A phenylalanine on one strand of the target, a VOC domain-containing protein, offers its ring to the first two helices of a 93-residue minibinder. Every structure and binding effect described here is predicted by computation, not measured.

Target sequence: MNYDNFFYPAEDLDESKKFYNEVLELPIKFDFSQKGMIAFNVGNEEAAIIIKDKQKFPDIQPSVWIEVENVQTTYEKLLKKNVKFRSKPFKIPTGWVVELYDPSGNIIGITDYNTE

Starting binder: SKSRLERAVERLIDEAEDVLANTPESTRAGRIVQEIKDALAAGDKQKVGEKVVKLLRNLPVKAMPPELKAAFEEAVEVLEEGGLVKGARRLLN

Predicted starting complex, target first:
């Protein structure tokens, strides 16, 4: 397991961009502002802080994303432990994803890079 | 006025950003898109070609939305005509 990314909503994308880039002095990893998403580097980590515009993505919530070898296998194992999931696993261009809730209601994302 | 290469690559950037904005992971692909944007802004056509091929290798062609695939086809065509990449069309099959 490795960290994939950290997602946070932005109520005002431009204001949030200035906060992470100028106040926290985090370099921009990529800027997709017109699509409502901006990523910032943290040191030498591959994982980024990613902000998403809540107006374009109204269901966005704070989440940590973790890479696993296989999402379906992880999903089935955790389902037997009565973990609550936001949805069934679904396919995206780079692999599979699923979101789950911890006991406090925080969202954890699970992803792999299996394109089948 | 913008060149054919610039228009094709800008279309590719726009379609890739749209797909990645709706994908909860993959900062690797996002970083490559930013490298293409930076190379295009710098006028570095060779680096644009290199990074377009790199992006294509980091996205699954069979799961690629049709609009993104079409944008890749056009950008690769223009890059190959300009001698900036070789053999990249086979990656779109």
């Amino acid at each position: 397991m490795n960290y994939d990314n950290f997602f946070y909503p932005a109520e005002d994308l431009d204001e949030s961009k200035k906060f992470y880039n100028e106040v926290l002095e985090l370099p921009i990893k990529f800027d997709f502002s017109q699509k409502g998403m901006i990523a910032f580097n943290v040191g030498n980590e591959e994982a980024a802080i990613i902000i998403k515009d809540k107006q374009k993505f109204p269901d966005i919530q704070p989440s940590v994303w973790i890479e696993v070898e296989n999402v379906q296998t992880t999903y089935e194992k955790l389902l037997k432990k009565n973990v609550k999931f936001r949805s069934k696993p679904f396919k995206i261009p780079t692999g599979w994803v699923v979101e789950l809730y911890d006991p406090s209601g925080n969202i954890i994302g699970i992803t792999d890079y299996n394109t089948e | 006025s913008k060149s054919r290469l610039e228009r094709a690559v800008e279309r590719l950037i726009d379609e890739a950003e749209d797909v990645l904005a709706n994908t909860p992971e993959s900062t690797r692909a996002g970083r490559i898109v930013q490298e293409i944007k930076d190379a295009l802004a710098a006028g570095d056509k060779q680096k644009v070609g290199e990074k377009v091929v790199k992006l294509l290798r980091n996205l699954p062609v069979k799961a690629m939305p049709p609009e993104l695939k079409a944008a890749f086809e056009e950008a690769v065509e223009v890059l190959e005509e300009g001698g900036l990449v070789k053999g990249a069309r086979r990656l779109l099959n």

That ring is target F32, and binder E17, L20 and V33 rest against it. Each variant is built on and compared with the incumbent, the best design so far. Residues belong to the binder unless marked as the target's.

## Variant 1

What happens when E17Q is paired with S26V?

Prediction: The pair gives a predicted loss. In the incumbent, E17 lies against target F32 and K35, while S26 grazes target N5. The variant cannot be placed reliably, and neither change can be blamed alone.

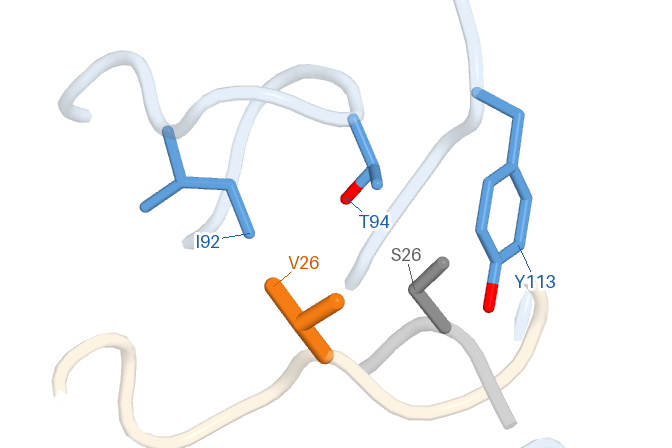
S26V with target I92, T94 and Y113, showing the old side chain in gray, the new one in orange and target residues in blue. Dashes in these pictures mark polar contacts in a single prediction; the description keeps to bonds found in a majority of the models.

## Variant 2

How does E17V fare in helix 1?

Prediction: It is expected to be a much weaker binder. Valine shortens the side chain and removes a negative charge beside target K35. Either could matter, but no dependable structure shows the new contacts.

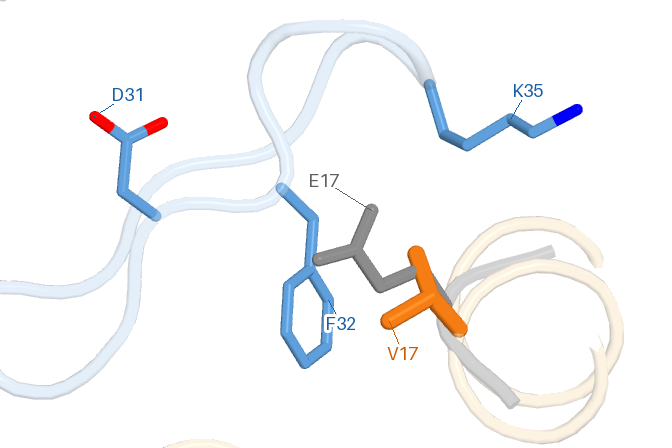
E17V with target D31, F32 and K35.

## Variant 3

What follows from L20A, a turn further along?

Prediction: The change is predicted to be damaging. Leucine meets target F32, and alanine probably covers less of that nonpolar ring, although the variant's position on the target is uncertain.

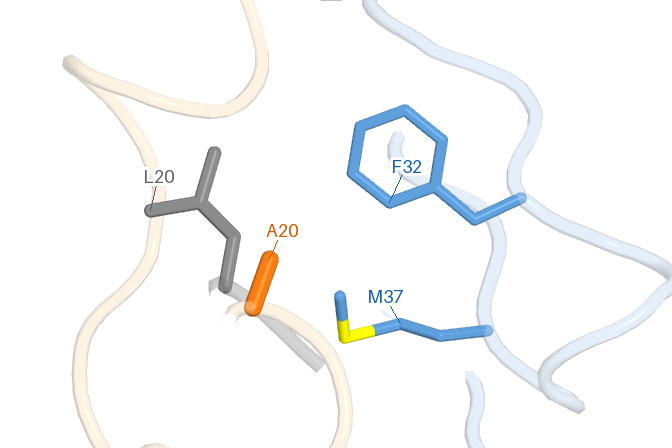
L20A with target F32 and M37.

## Variant 4

Does R31K in helix 2 make a difference?

Prediction: It brings a predicted gain and is carried forward. Both side chains are positive and lean on target K29. Elsewhere, E25 meets target D4 and loses its hydrogen bond to target T111. These shifts do not readily explain the gain.

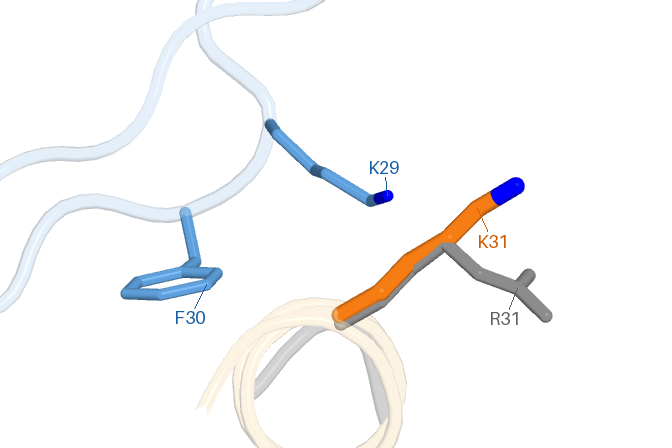
R31K with target K29 and F30.

## Variant 5

What does E25A do in the loop before helix 2?

Prediction: This variant is far more likely to bind, by the model, and becomes the incumbent. Glutamate hydrogen-bonds to target Y113 but also presses against target D4, another acid. Alanine only brushes target D4, F7, I92 and T111. Relief from charge repulsion plausibly outweighs the lost bond.

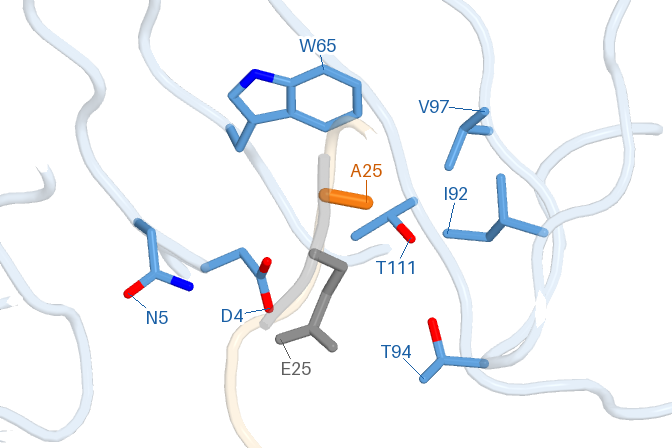
E25A with target D4, W65, I92 and T111.

## Variant 6

How does the loop after helix 3 respond to L59Y?

Prediction: The result is a predicted loss. Leucine skims target P93 and T94, whereas tyrosine settles onto that proline. P24 also reaches target V97, but R28 leaves target Y113, which may cost more than the new packing returns.

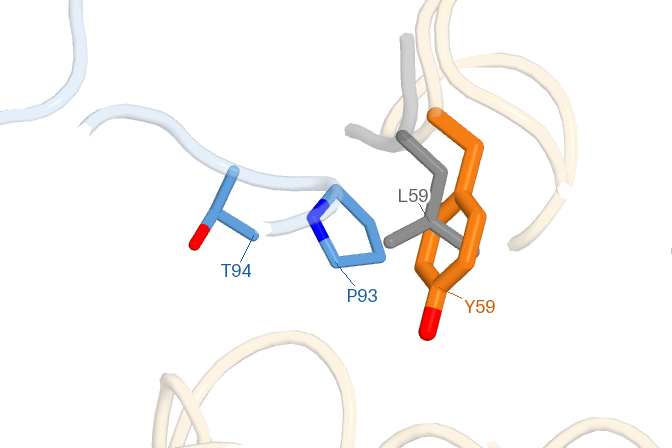
L59Y with target P93 and T94.

## Variant 7

What is the effect of G30W in helix 2?

Prediction: It is predicted to be severely damaging. Glycine scarcely reaches target F30 and F32; tryptophan contacts both, along with target M37 and I50. However, L20, A21 and P60 part from target F32, M37 and T115, respectively, suggesting that the bulky ring props the interface open.

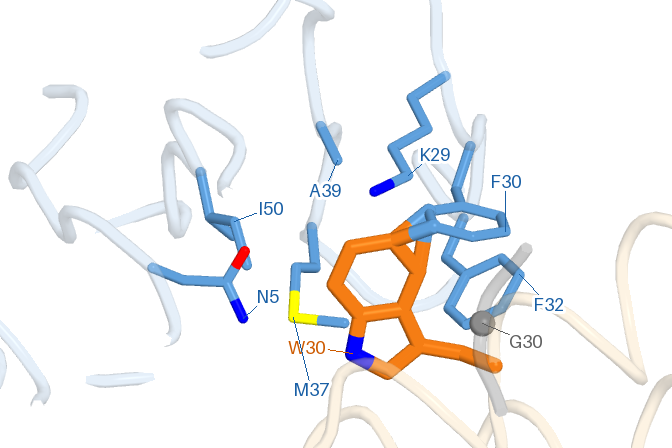
G30W with target F30, F32, M37 and I50.

## Variant 8

Where does A25V rank?

Prediction: It is expected to be a weaker binder. Valine turns alanine's light touch on target I92 into packing, and T27 gains a hydrogen bond to target K29. The added contacts leave the loss unexplained.

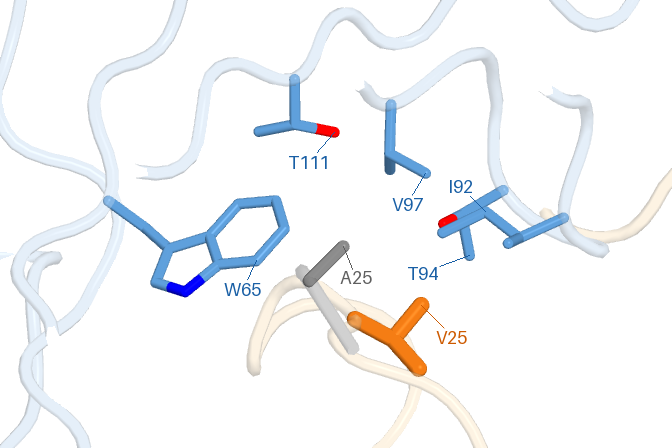
A25V with target W65, I92, T94 and T111.

## Variant 9

What comes of combining N22V with G30F?

Prediction: Together they produce a large predicted loss. N22, ending helix 1, grazes target F57, and G30 faces target F30 and F32. No reliable arrangement emerges for the variant. Crowding at position 30 would fit the tryptophan result, but N22V may contribute.

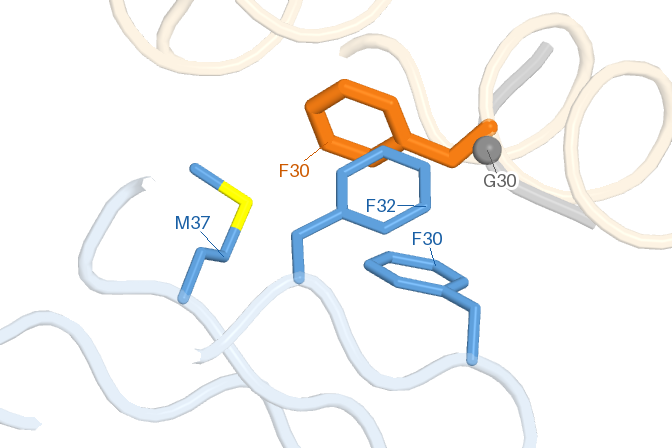
G30F with target F30, F32 and M37.

## Variant 10

How does the aromatic change A25Y compare?

Prediction: The variant is less likely to bind, by the model. Like valine, tyrosine rests on target I92, which alanine hardly reaches. Alanine outranks glutamate, valine and tyrosine, so this loop position seems to prefer a small side chain.

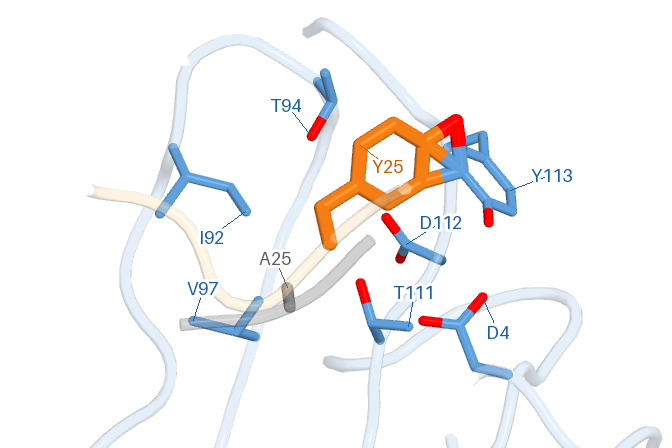
A25Y with target D4, I92, T111 and Y113.

## Variant 11

What do V19W and R28W do together?

Prediction: They are predicted to be damaging. Position 19 in helix 1 keeps its contact with target P93. In helix 2, R28 forms a salt bridge with target E67 and lies against target Y113, while W28 finds no lasting partner. That is a plausible cause, though the changes are not separated.

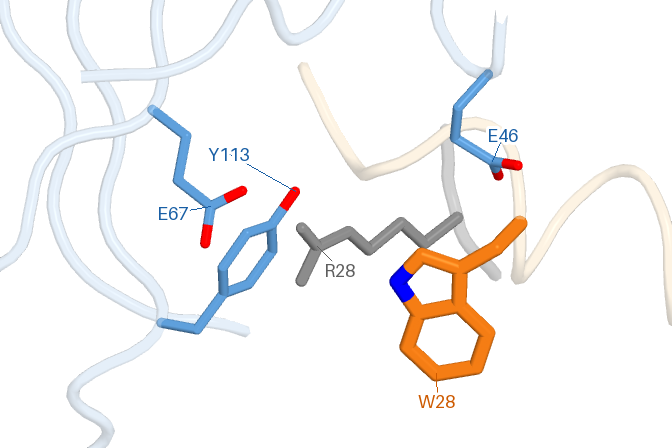
R28W with target E46, E67 and Y113.

## Variant 12

How does helix 2 take Q34K?

Prediction: A large predicted loss follows. Lysine keeps glutamine's packing against target F30 but not its hydrogen bond to the backbone of target D31, and K37 loses its bond there too. Glutamine's amide can both donate and accept hydrogen bonds, which probably suits this strand better than lysine's donor-only tip.

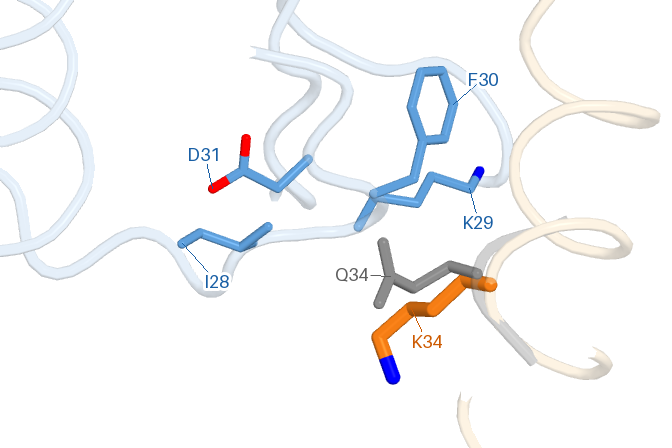
Q34K with target K29, F30 and D31.

## Variant 13

What if A25E accompanies R28V?

Prediction: This is expected to be a much weaker binder. An acid replaces the alanine near target D4, and the arginine that pairs with target E67 disappears. Both could hurt, but the modelled complex is too uncertain to show how.

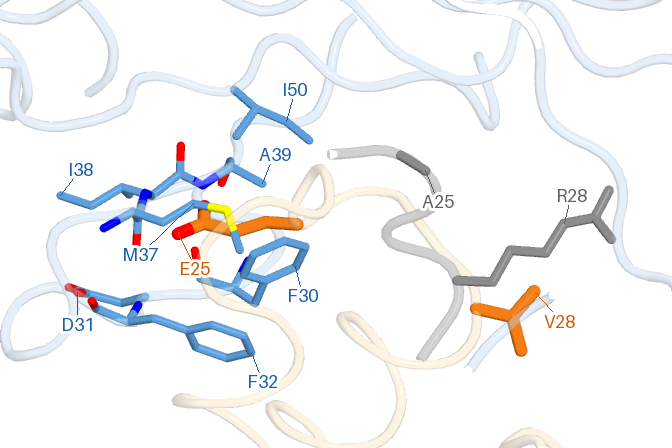
A25E and R28V, overlaid on the incumbent's pose, with target F30, F32, M37 and I50.

## Variant 14

How does E17V behave with K31 and A25 in place?

Prediction: It again gives a large predicted loss. Valine touches target F32 and K35 as glutamate does, while T27 gains a hydrogen bond to target K29 and A21 leaves target M37. Packing alone appears insufficient at position 17.

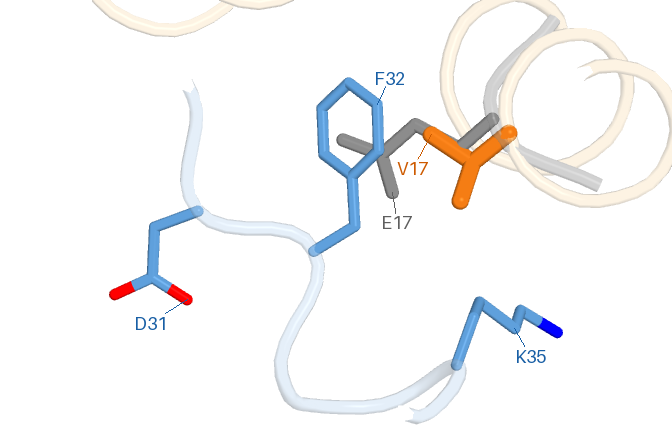
E17V with target D31, F32 and K35.

## Variant 15

What about a larger side chain there, with E17F?

Prediction: The variant is far less likely to bind, by the model. Phenylalanine retains the contacts with target F32 and K35 and adds target M37. The extra nonpolar surface apparently cannot replace an acid near the lysine.

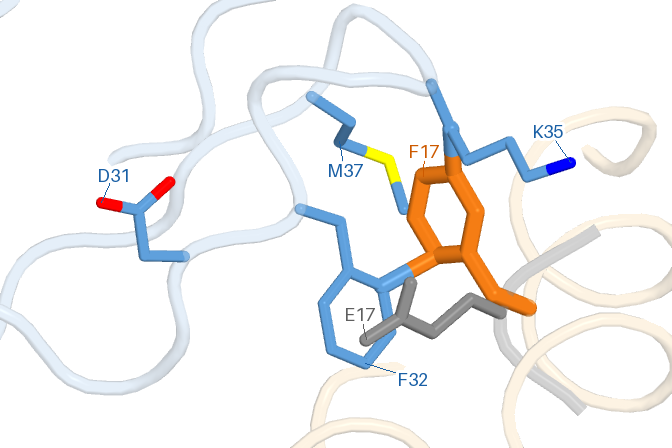
E17F with target F32, K35 and M37.

## Variant 16

What does P60D do in the loop after helix 3?

Prediction: It is predicted to be advantageous and joins the incumbent. Proline rests on target P93 and T115. Aspartate keeps the latter contact and forms a salt bridge with target K91, while its backbone hydrogen-bonds to that of target P93. Both its charge and its backbone NH, which proline lacks, may help.

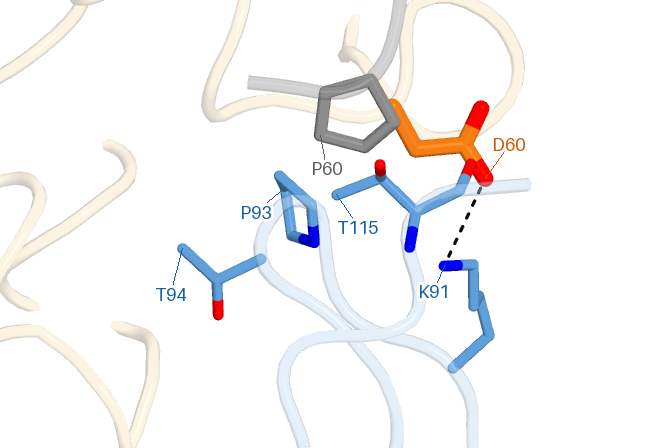
P60D with target K91, P93, T94 and T115.

## Variant 17

How does E17I fare on this incumbent?

Prediction: It is predicted to be damaging. Isoleucine still meets target F32 and K35, but L20 slips off that ring and A21 off target M37. Every replacement tried at position 17 removes the negative charge, a possible common cause.

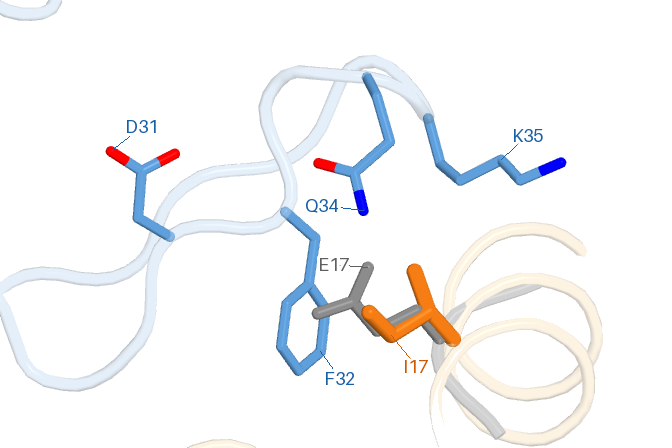
E17I with target D31, F32, Q34 and K35.

## Variant 18

What results from S26A with N58F?

Prediction: The variant is expected to be a stronger binder, and both changes are kept. The original polar residues make only glancing contacts. Now A26 in helix 2 sits against target M37, and F58 in helix 3 against target T94 and Y113. Better nonpolar packing may explain the gain, though neither change earns the credit alone.

Elsewhere, R28 reaches target E46 and K31 nears the like charge of target K29. A21 and D60 lose packing with target M37 and K91, respectively, and A25 loses a backbone hydrogen bond to target T94.

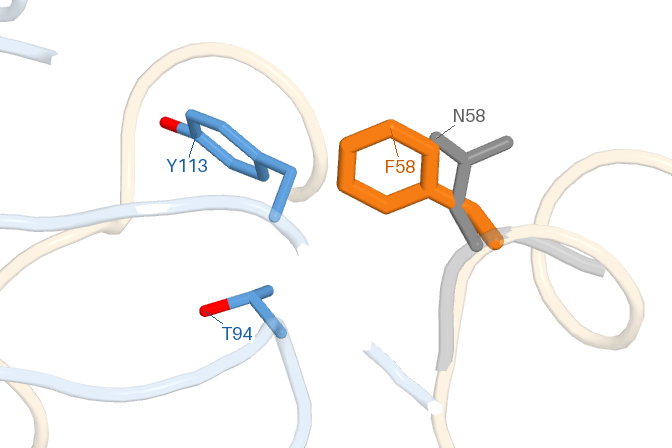
N58F with target T94 and Y113.

## Variant 19

What does T27L do near the start of helix 2?

Prediction: It yields a predicted loss. Threonine hydrogen-bonds to the backbone of target D4 and touches target K29. Leucine gives up that bond while spreading across target N5, K29, A47, A48 and I50. D18 gains a salt bridge with target K35, but A26 leaves target M37 and R28 leaves target E46. A compact polar side chain seems the better fit.

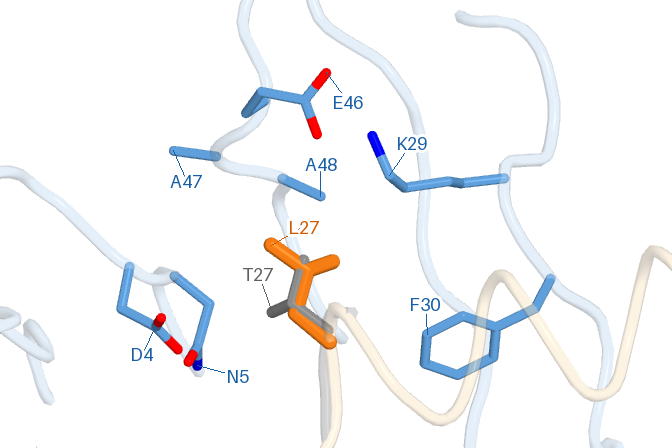
T27L with target D4, N5, K29, A47 and A48.

## What the predictions favor

The best design is variant 18, carrying E25A, S26A, R31K, N58F and P60D. Its interface is confidently modelled, and it is expected to be a much stronger binder than the start.

Final binder: SKSRLERAVERLIDEAEDVLANTPAATRAGKIVQEIKDALAAGDKQKVGEKVVKLLRFLDVKAMPPELKAAFEEAVEVLEEGGLVKGARRLLN

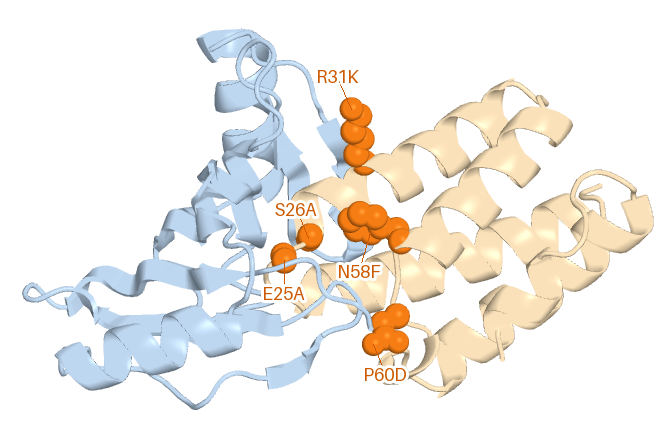
The final complex, with the target in pale blue, the binder in pale orange and side chains that differ from the start as orange spheres.

On helix 1, the predictions favor leucine at 20 against target F32 and glutamate at 17 beside target K35, which also pairs with D14. The following loop lays P24 on target W65, I92 and V97 and does best with a small, uncharged alanine at 25.

On helix 2, they favor T27 and Q34 for hydrogen bonds to the target's backbone, glycine at 30, lysine over arginine at 31, and probably arginine at 28 opposite target E67. Nonpolar A26 and F58 are favored as a pair, and aspartate at 60 complements target K91.

The predictions argue against an acid or a larger side chain at 25, bulk at 30, tyrosine at 59, lysine at 34, and nonpolar replacements at 17 or 27. On this target, added packing tends to rank lower when it costs an existing polar interaction or displaces a neighbor.